Client: The target is a type II toxin-antitoxin system PemK/MazF family toxin from the Terrabacteria group: MSDPIVVGDVVSARFPTQNPQGREQEGIRPALVIGVPQKLGIPRFPLIIVAPMTSDRNQIWAAASPTLYPQLATGEAGLPQNSIILLDQVRAIDSNRIVRYLGSLSSDRYRRIFNSLQTMLLP

The starting antibody Fv, numbered sequentially along its heavy (HC) and light (LC) chains, is: VH: QVQLVQSGAEVKKPGASVKVSCKASGYTLKYRIFEWVRQAPRQGLEWMGEIQFYFGSVRLNQKFKDRVTMTRDTSTSTVYMELSSLRSEDTAVYYCARNDEVIPMAYWGQGTLVTVSS VL: DIVMTQTPLSLSVTPGQPASISCRSSQSVESDYGIYYVYWYLHKPGQPPQLLIYEASNRASGVPDRFSGSGSGTDFTLKISRVEAEDVGVYYCMQIWTPLRTFGGGTKVEIK

Backbone model:
């Protein structure tokens, strides 16, 4: 039996081009796994729920809202560069868009990000 | 150290099917992707498709879409490629390959010669 | 689909001399992180293909220092600083930028 996919895993994934074009992230980039639908039942399709990342270049908007845009360091979870998690870009992707596994966040780090997601989703 | 061991050579008649197996040594991690690549005589490498081991999701080269089935057995760390309606031009060596955590097609099976002759 | 065009189609090299193989992609294969999704494989007669270079410029484990990869944009190069007899075979570039994997047509390297 292979290891299960769990929340806190970080993967590189292909994010499709949007048509019509919008502000959604595109291209191959790291993403944090934040949802595994198999935990709730038998999904119709092998999707996962992810938050994409972008390269951290000291963008002012990320520093202004660190809870919405958490920062991760190079090497953390196998990341190739300093990165920003884009919690406002949470989306489902087909698992066939996964390019490779990079690593996993620590439980403590993931819990802090989960708390932010929970705040965003609660009524 | 990963080894991919493929099933043995096969001789088939046109119109038949062939099923090639590829067994990975050791355990299979959740993000493993197995690729199938063939080489016909005097031809280059031709990608046939891939299977994502954990989900069983398959992506196929459109050239083969109607004739190729890819499956896996999680309990034995084995993937399969079945090619149906064989033609003489399907004579080739068929390879399976698997990614490293970082690198696609980092490990290759020994190859399986499939000969299609009337 | 991305077409990978290799040149030359074949190369005849005196042992100890350098060799250079070009691969051109029909479109960009670079991520926002600056990673080039181009890979080089060597297929020796009677053996399965073997990985030489990953992500354009990184040598795979166990690959001798005489192999190097470089490139940017759509133009990628594999160089062998001093060709040895064991380097004979067909070299392929490959991309994974799109979901469809595509190989170059191959470059046959042989000893003069």
């Amino acid at each position: 039996m292979s290891d299960p996919i769990v929340v806190g895993d970080v993967v590189s994934a292909r994010f499709p081009t949007q048509n019509p074009q919008g502000r959604e992230q595109e291209g191959i980039r790291p993403a944090l796994v934040i949802g595994v639908p198999q935990k709730l039942g038998i999904p119709r399709f092998p999707l996962i729920i992810v938050a994409p990342m972008t390269s951290d270049r000291n963008q002012i908007w990320a520093a202004a809202s660190p809870t919405l845009y958490p920062q991760l360091a190079t090497g953390e979870a196998g990341l190739p560069q300093n990165s920003i998690i884009l919690l406002d870009q949470v989306r489902a992707i087909d698992s066939n868009r996964i390019v490779r596994y990079l690593g996993s966040l620590s439980s403590d780090r993931y819990r802090r990000i989960f708390n932010s997601l929970q705040t965003m989703l609660l009524p | 150290q990963v080894q991919l061991v493929q099933s043995g050579a096969e001789v088939k008649k046109p119109g038949a099917s062939v099923k090639v197996s590829c067994k990975a040594s050791g355990y299979t991690l959740k993000y493993r992707i197995f690729e199938w690549v063939r080489q016909a005589p005097r031809q280059g490498l031709e990608w046939m498709g891939e299977i994502q081991f954990y989900f069983g999701s398959v992506r196929l080269n459109q050239k083969f879409k109607d004739r190729v089935t890819m499956t896996r057995d999680t309990s034995t760390s084995t993937v399969y490629m079945e090619l149906s309606s064989l033609r003489s031009e399907d004579t080739a060596v068929y390879y399976c390959a698997r990614n490293d955590e970082v690198i696609p097609m980092a490990y290759w099976g020994q190859g399986t010669l499939v000969t299609v002759s009337s | 689909d991305i077409v990978m065009t290799q040149t030359p189609l074949s190369l005849s090299v005196t042992p100890g001399q350098p060799a250079s193989i070009s691969c051109r992609s029909s479109q960009s294969v670079e991520s926002d992180y600056g990673i080039y999704y181009v890979y080089w494989y060597l297929h020796k007669p009677g053996q399965p293909p073997q990985l030489l270079i990953y992500e354009a410029s990184n040598r795979a484990s166990g690959v001798p220092d005489r192999f190097s990869g470089s490139g940017s944009g759509t133009d990628f190069t594999l160089k062998i600083s001093r060709v040895e007899a064991e380097d004979v075979g067909v070299y392929y570039c490959m991309q994974i930028w799109t979901p469809l994997r595509t190989f170059g047509g191959g470059t046959k390297v042989e000893i003069k």

Consultant: All the structures and binding outcomes we discuss are computed predictions, not measurements.

Client: LC T98, in CDR-L3, hydrogen-bonds through its backbone to target R14. Could you tell me whether LC T98W tends to improve or spoil predicted binding?

Consultant: It tends to spoil it badly, so the start remains the current lead. No reliable bound structure emerges, though the large tryptophan may crowd the loop near R14.

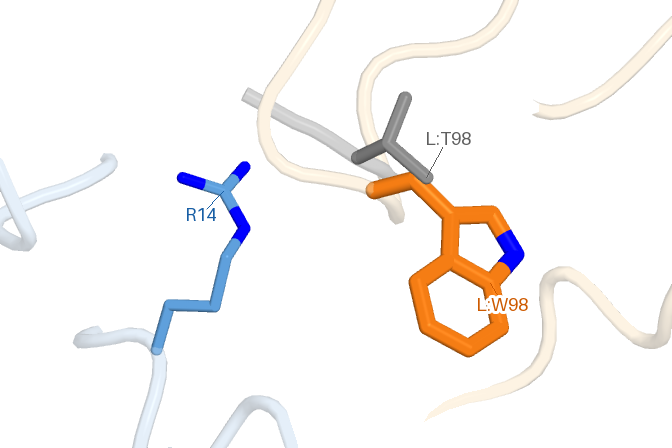
LC T98W beside target R14, with the old side chain gray, the new one orange and the target's residues blue. Dashes in these pictures mark polar contacts in a single prediction; the text counts only contacts that most of the models share.

Client: HC Y31, in CDR-H1, touches target I5, D9, V11, I98 and Y101 and hydrogen-bonds to D9. Should I prioritize HC Y31V?

Consultant: Yes; predicted binding rises, and this becomes the current lead. Valine gives up that bond and nestles against target I98, R100 and Y101. HC K30, I33 and V58 gain contacts, while HC Y54 and LC T98 lose some. The smaller side chain may let the heavy chain settle closer.

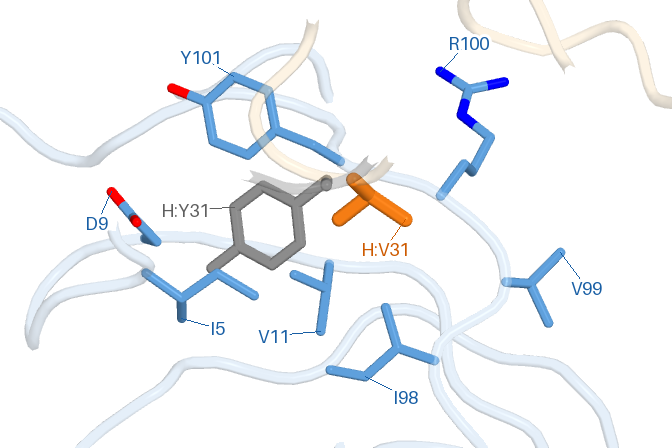
HC Y31V among target I5, D9, V11, I98, R100 and Y101.

Client: HC F55, in CDR-H2, rests against target I5, P46, I48 and S95. True or false: HC F55E is predicted to bind less tightly than the current lead.

Consultant: True, much less tightly. The modelled complex is too uncertain to show new contacts, but a carboxylate probably suits this largely hydrophobic patch poorly.

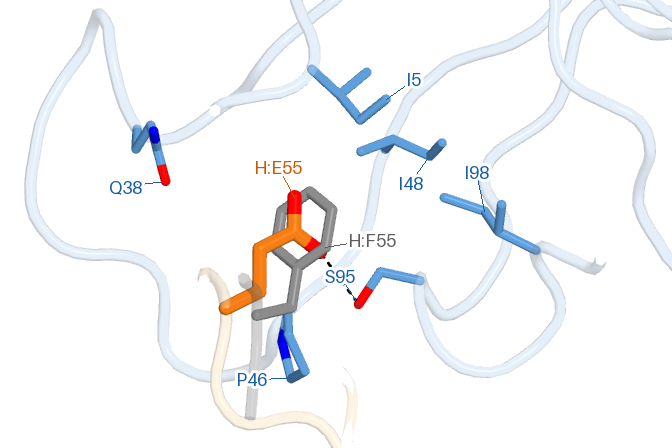
HC F55E with target I5, P46, I48 and S95.

Client: Does a positive charge in place of the same ring, HC F55R, tend to help or harm?

Consultant: It harms predicted binding severely, again leaving no dependable structure. Since both charges fare badly, the likely problem is losing a hydrophobic ring and having to strip water from a charged group.

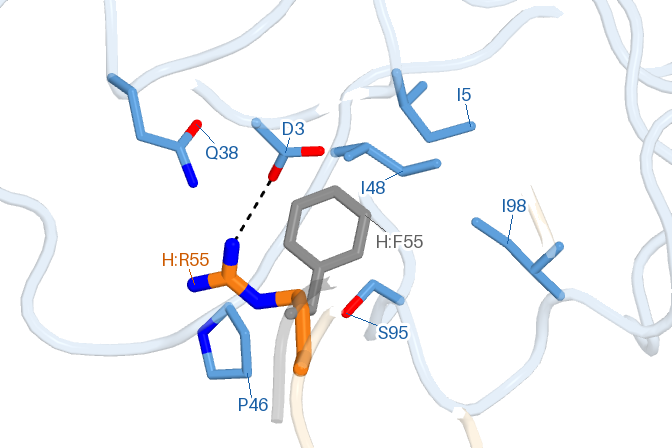
HC F55R near target D3, I5, P46 and I48.

Client: LC S31, in CDR-L1, only grazes target I28. Should LC S31H be high on my list?

Consultant: No; expected binding falls sharply. The antibody cannot be placed with confidence, so I can only suggest that histidine needs more room than this position offers.

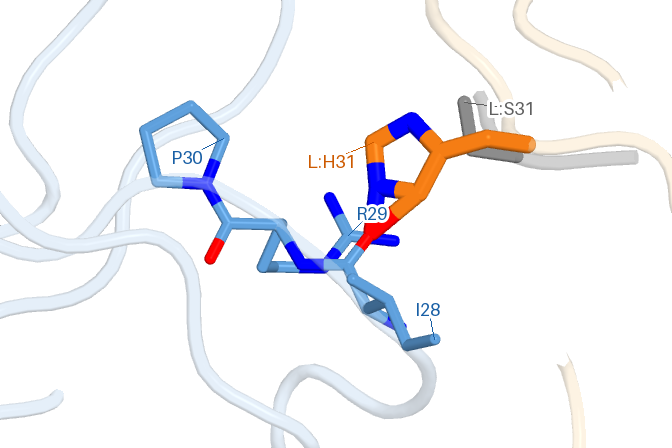
LC S31H beside target I28, R29 and P30.

Client: HC Y54, in CDR-H2, lies against target S2 and P4. True or false: HC Y54R weakens modelled binding.

Consultant: True, and greatly, with no trustworthy arrangement to inspect. Aromatic rings often stack well on proline, and a flexible, charged arginine may be a poor substitute.

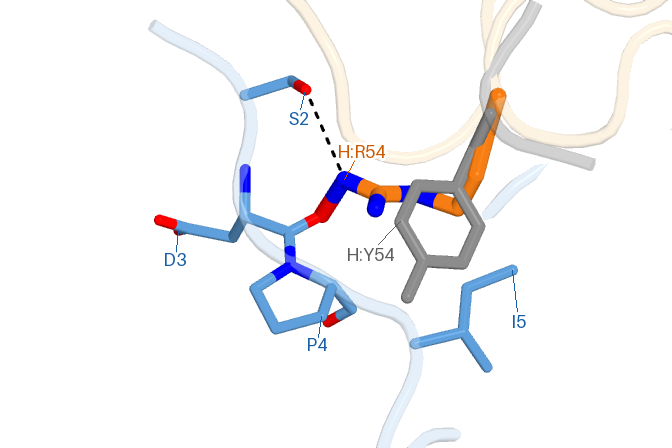
HC Y54R alongside target S2, D3, P4 and I5.

Client: Back at HC F55, which covers target I5, P46, I48 and S95, does HC F55D tend to improve matters or spoil them?

Consultant: It tends to spoil predicted binding. Aspartate hydrogen-bonds to target S95, but the hydrophobic packing disappears, and HC K30 and S57 also lose contacts. The polar bond apparently cannot repay the loss of the ring.

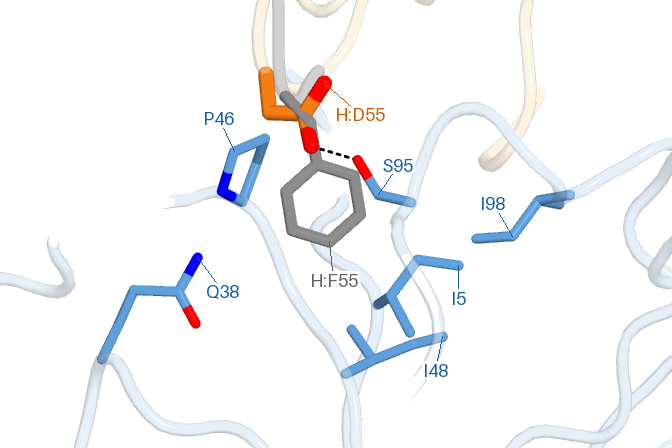
HC F55D with target I5, P46, I48 and S95.

Client: LC W97, in CDR-L3, leans on target G27 and I28, and its backbone bonds to R14. Is LC W97T worth prioritizing?

Consultant: No; computed binding drops steeply, and no clear binding mode remains. Threonine is probably too small to cover the surface that tryptophan does.

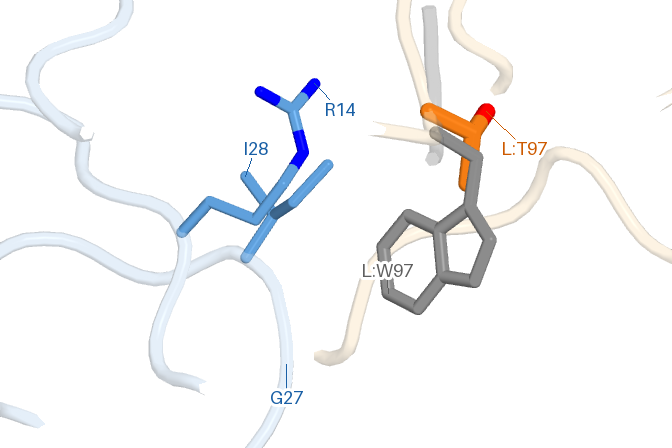
LC W97T near target R14, G27 and I28.

Client: LC P99, in the same loop, touches target R14. True or false: LC P99D is expected to bind less tightly than the current lead.

Consultant: False; it is predicted to bind more tightly, and the swap is kept. Aspartate forms salt bridges with target R14 and R97, so charge pairing is the likely reason. LC T98 also regains its backbone bond to R14, and HC S57 bonds to the backbone of target N96.

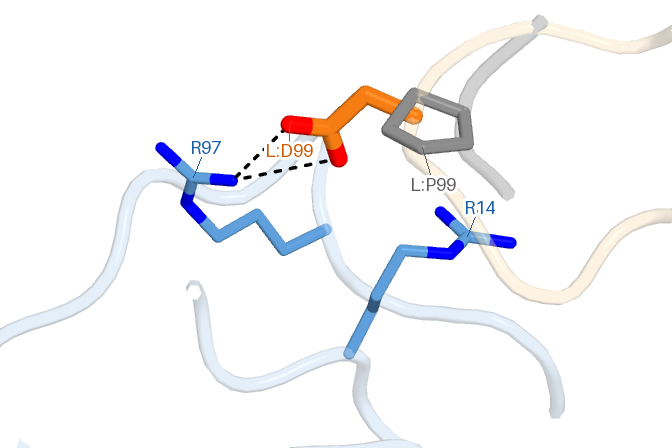
LC P99D with target R14 and R97.

Client: LC Y33, in CDR-L1, fits against target P30, T54, S55, P80 and Q81, with hydrogen bonds to T54, Q81 and S83. Could you say whether LC Y33H tends to help or hurt?

Consultant: It tends to hurt predicted binding. Histidine keeps the same neighbors but misses the bond to the target's T54 backbone, and HC K30 slips off target I5. Although LC D32 gains bonds to target S55, tyrosine's longer reach seems to matter more.

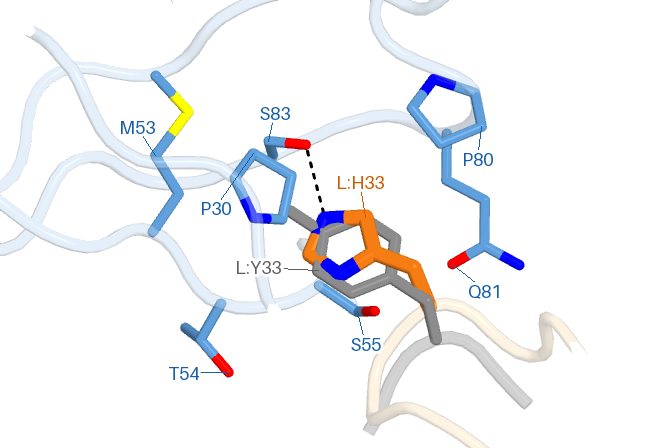
LC Y33H among target P30, T54, S55, P80, Q81 and S83.

Client: HC Y54 now touches just target P4, while LC Y33 occupies the site you just covered. Should I prioritize HC Y54I together with LC Y33T?

Consultant: No; modelled binding falls a long way, and the antibody's placement becomes uncertain. Losing aromatic surface is a plausible cause, but this variant cannot show which swap is responsible.

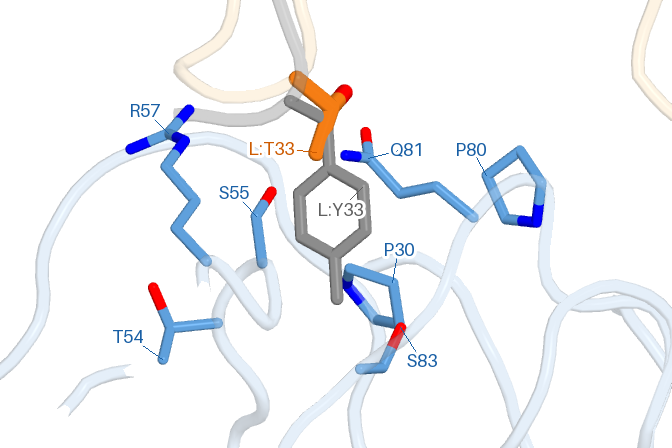
LC Y33T with target P30, T54, S55, P80, Q81 and S83.

Client: HC D100, in CDR-H3, has no consistent contact with the target. True or false: HC D100S loosens predicted binding.

Consultant: False; it is predicted to tighten it, and this variant becomes the current lead. Serine makes no lasting contact either, but the backbone of neighboring HC E101 now bonds to target R100. HC R59 gains a bond to target N96 while nearing the like-charged R97, and HC K30 leaves target I5. The benefit looks indirect, perhaps through loop shape.

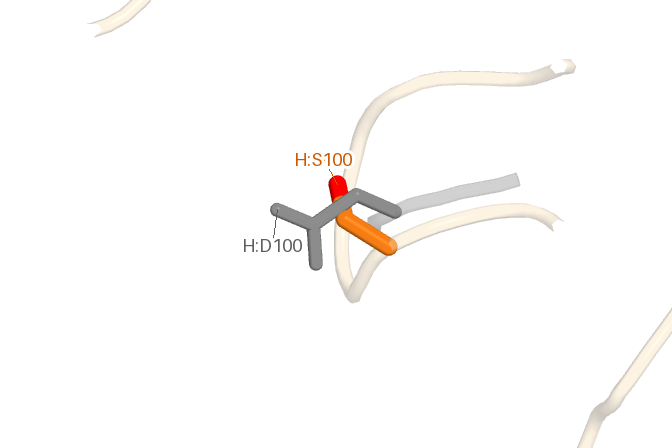
HC D100S, with no target residue near enough to draw.

Client: HC Q52, in CDR-H2, brushes target S95, and LC R101, in CDR-L3, sits near the similarly positive target R14. Does pairing HC Q52N with LC R101N tend to improve things?

Consultant: It tends to improve predicted binding, and both swaps join the current lead. HC N52 skims target S95 and I98, and LC N101 just reaches R14. HC K30 returns to target I5, HC R59 loses its recent contacts, and LC W97 loses its bond to R14. Reduced charge repulsion could explain the gain, but neither swap can be credited alone.

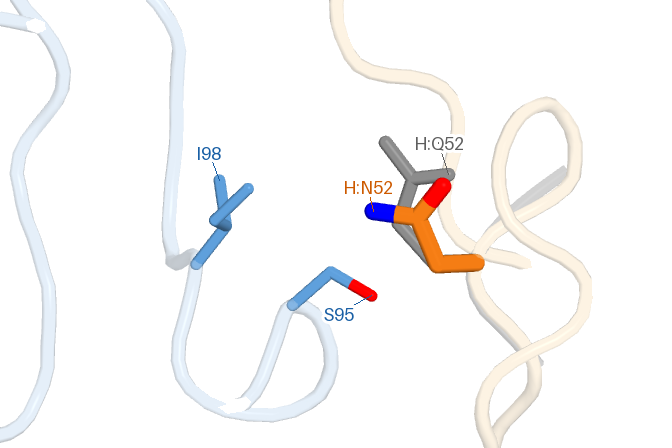
HC Q52N beside target S95 and I98.

Client: HC F55 now contacts target I98 as well as I5, P46, I48 and S95, and LC W97 still covers target G27 and I28. Should I favor HC F55V with LC W97L?

Consultant: No; expected binding is far weaker. Valine reaches only P46 and S95, and leucine only I28. Among other shifts, LC Y33 loses its bond to target T54. Smaller hydrophobic groups seem to leave too much uncovered, though the two effects cannot be separated.

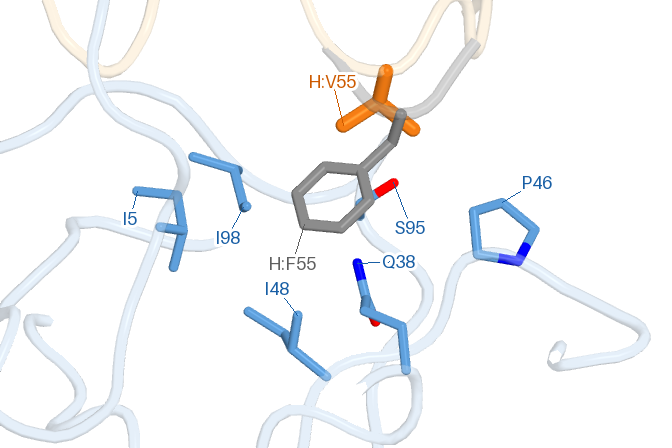
HC F55V with target I5, P46, I48, S95 and I98.

Client: HC I33, in CDR-H1, touches target V99. True or false: HC I33A is predicted to bind less tightly than the current lead.

Consultant: False; predicted binding is roughly equal, so isoleucine stays. Alanine loses touch with the target, while HC R59 settles against target N96. The V99 contact appears dispensable, or its loss is offset.

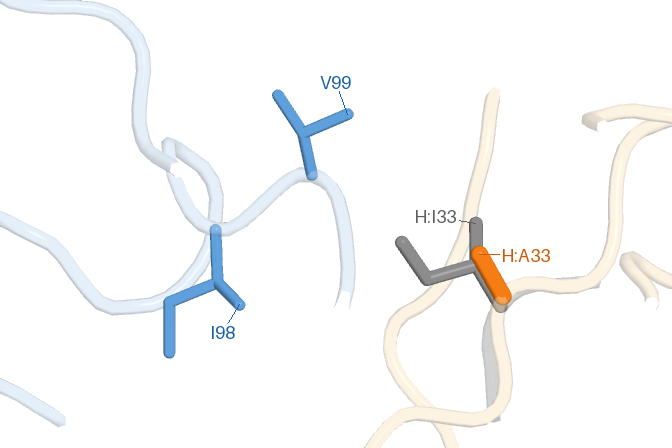
HC I33A near target I98 and V99.

Client: HC V31 sits against target I98, R100 and Y101. Does restoring tyrosine with HC V31Y tend to help or harm?

Consultant: It tends to harm modelled binding, so valine stays. Tyrosine recovers target I5, V11 and the bond to D9, but HC K30 loses its packing against D9, and HC I33 leaves target V99. This mirrors the earlier swap and suggests that the ring's bulk costs more than its contacts provide.

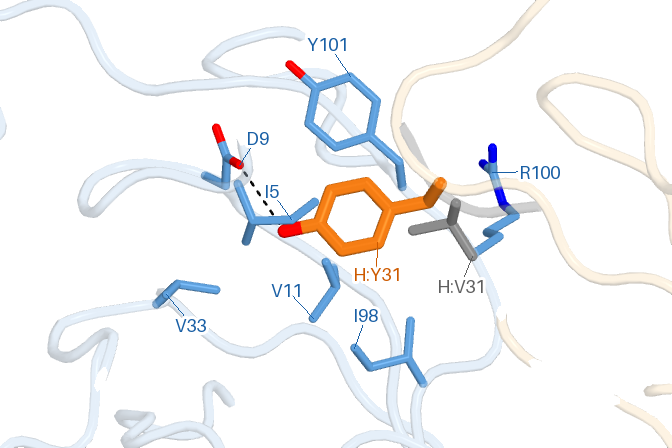
HC V31Y among target I5, D9, V11, I98, R100 and Y101.

Client: Should I prioritize HC F55Q, replacing the ring on target I5, P46, I48, S95 and I98 with a neutral amide?

Consultant: No; predicted binding falls heavily. Glutamine retains only S95, and LC Y33 and T98 lose their bonds to target T54 and R14. Even uncharged, a polar side chain seems unable to replace the ring's packing.

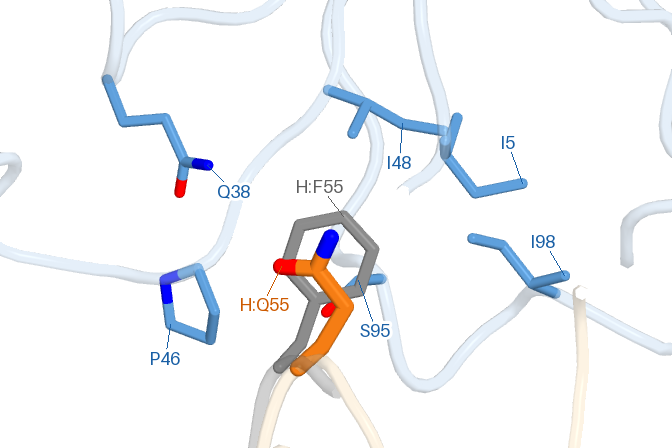
HC F55Q with target I5, P46, I48, S95 and I98.

Client: Which design comes out best overall?

Consultant: The one carrying HC Y31V, Q52N and D100S with LC P99D and R101N. It is predicted to bind far better than the start, with a confidently modelled interface: VH: QVQLVQSGAEVKKPGASVKVSCKASGYTLKVRIFEWVRQAPRQGLEWMGEINFYFGSVRLNQKFKDRVTMTRDTSTSTVYMELSSLRSEDTAVYYCARNSEVIPMAYWGQGTLVTVSS VL: DIVMTQTPLSLSVTPGQPASISCRSSQSVESDYGIYYVYWYLHKPGQPPQLLIYEASNRASGVPDRFSGSGSGTDFTLKISRVEAEDVGVYYCMQIWTDLNTFGGGTKVEIK

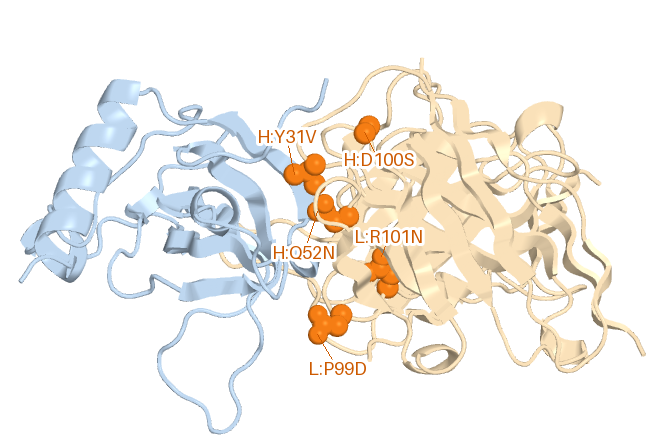
The whole final complex, with the target pale blue, the binder pale orange and side chains that differ from the start as orange spheres.

Client: So what does this target want from a binder?

Consultant: The predictions favor aromatic anchors: HC F55 on the hydrophobic patch of target I5, P46, I48 and I98; LC Y33 reaching the target's T54 backbone; LC W97 over target G27 and I28; and probably HC Y54 against target P4.

They also favor complementary charge, especially aspartate at LC 99, whose salt bridge to target R97 persists in the best design. HC K30 pairs with target D3 and D9, and LC D32 with target R29, although no variant tests those positions. Smaller side chains do better at HC 31 (valine) and HC 100 (serine), as do asparagines at HC 52 and LC 101 taken together. HC 33 tolerates alanine.

They argue against charged or polar residues at HC 55, arginine at HC 54, shrinking the aromatic anchors, and adding bulk at LC 31 or LC 98.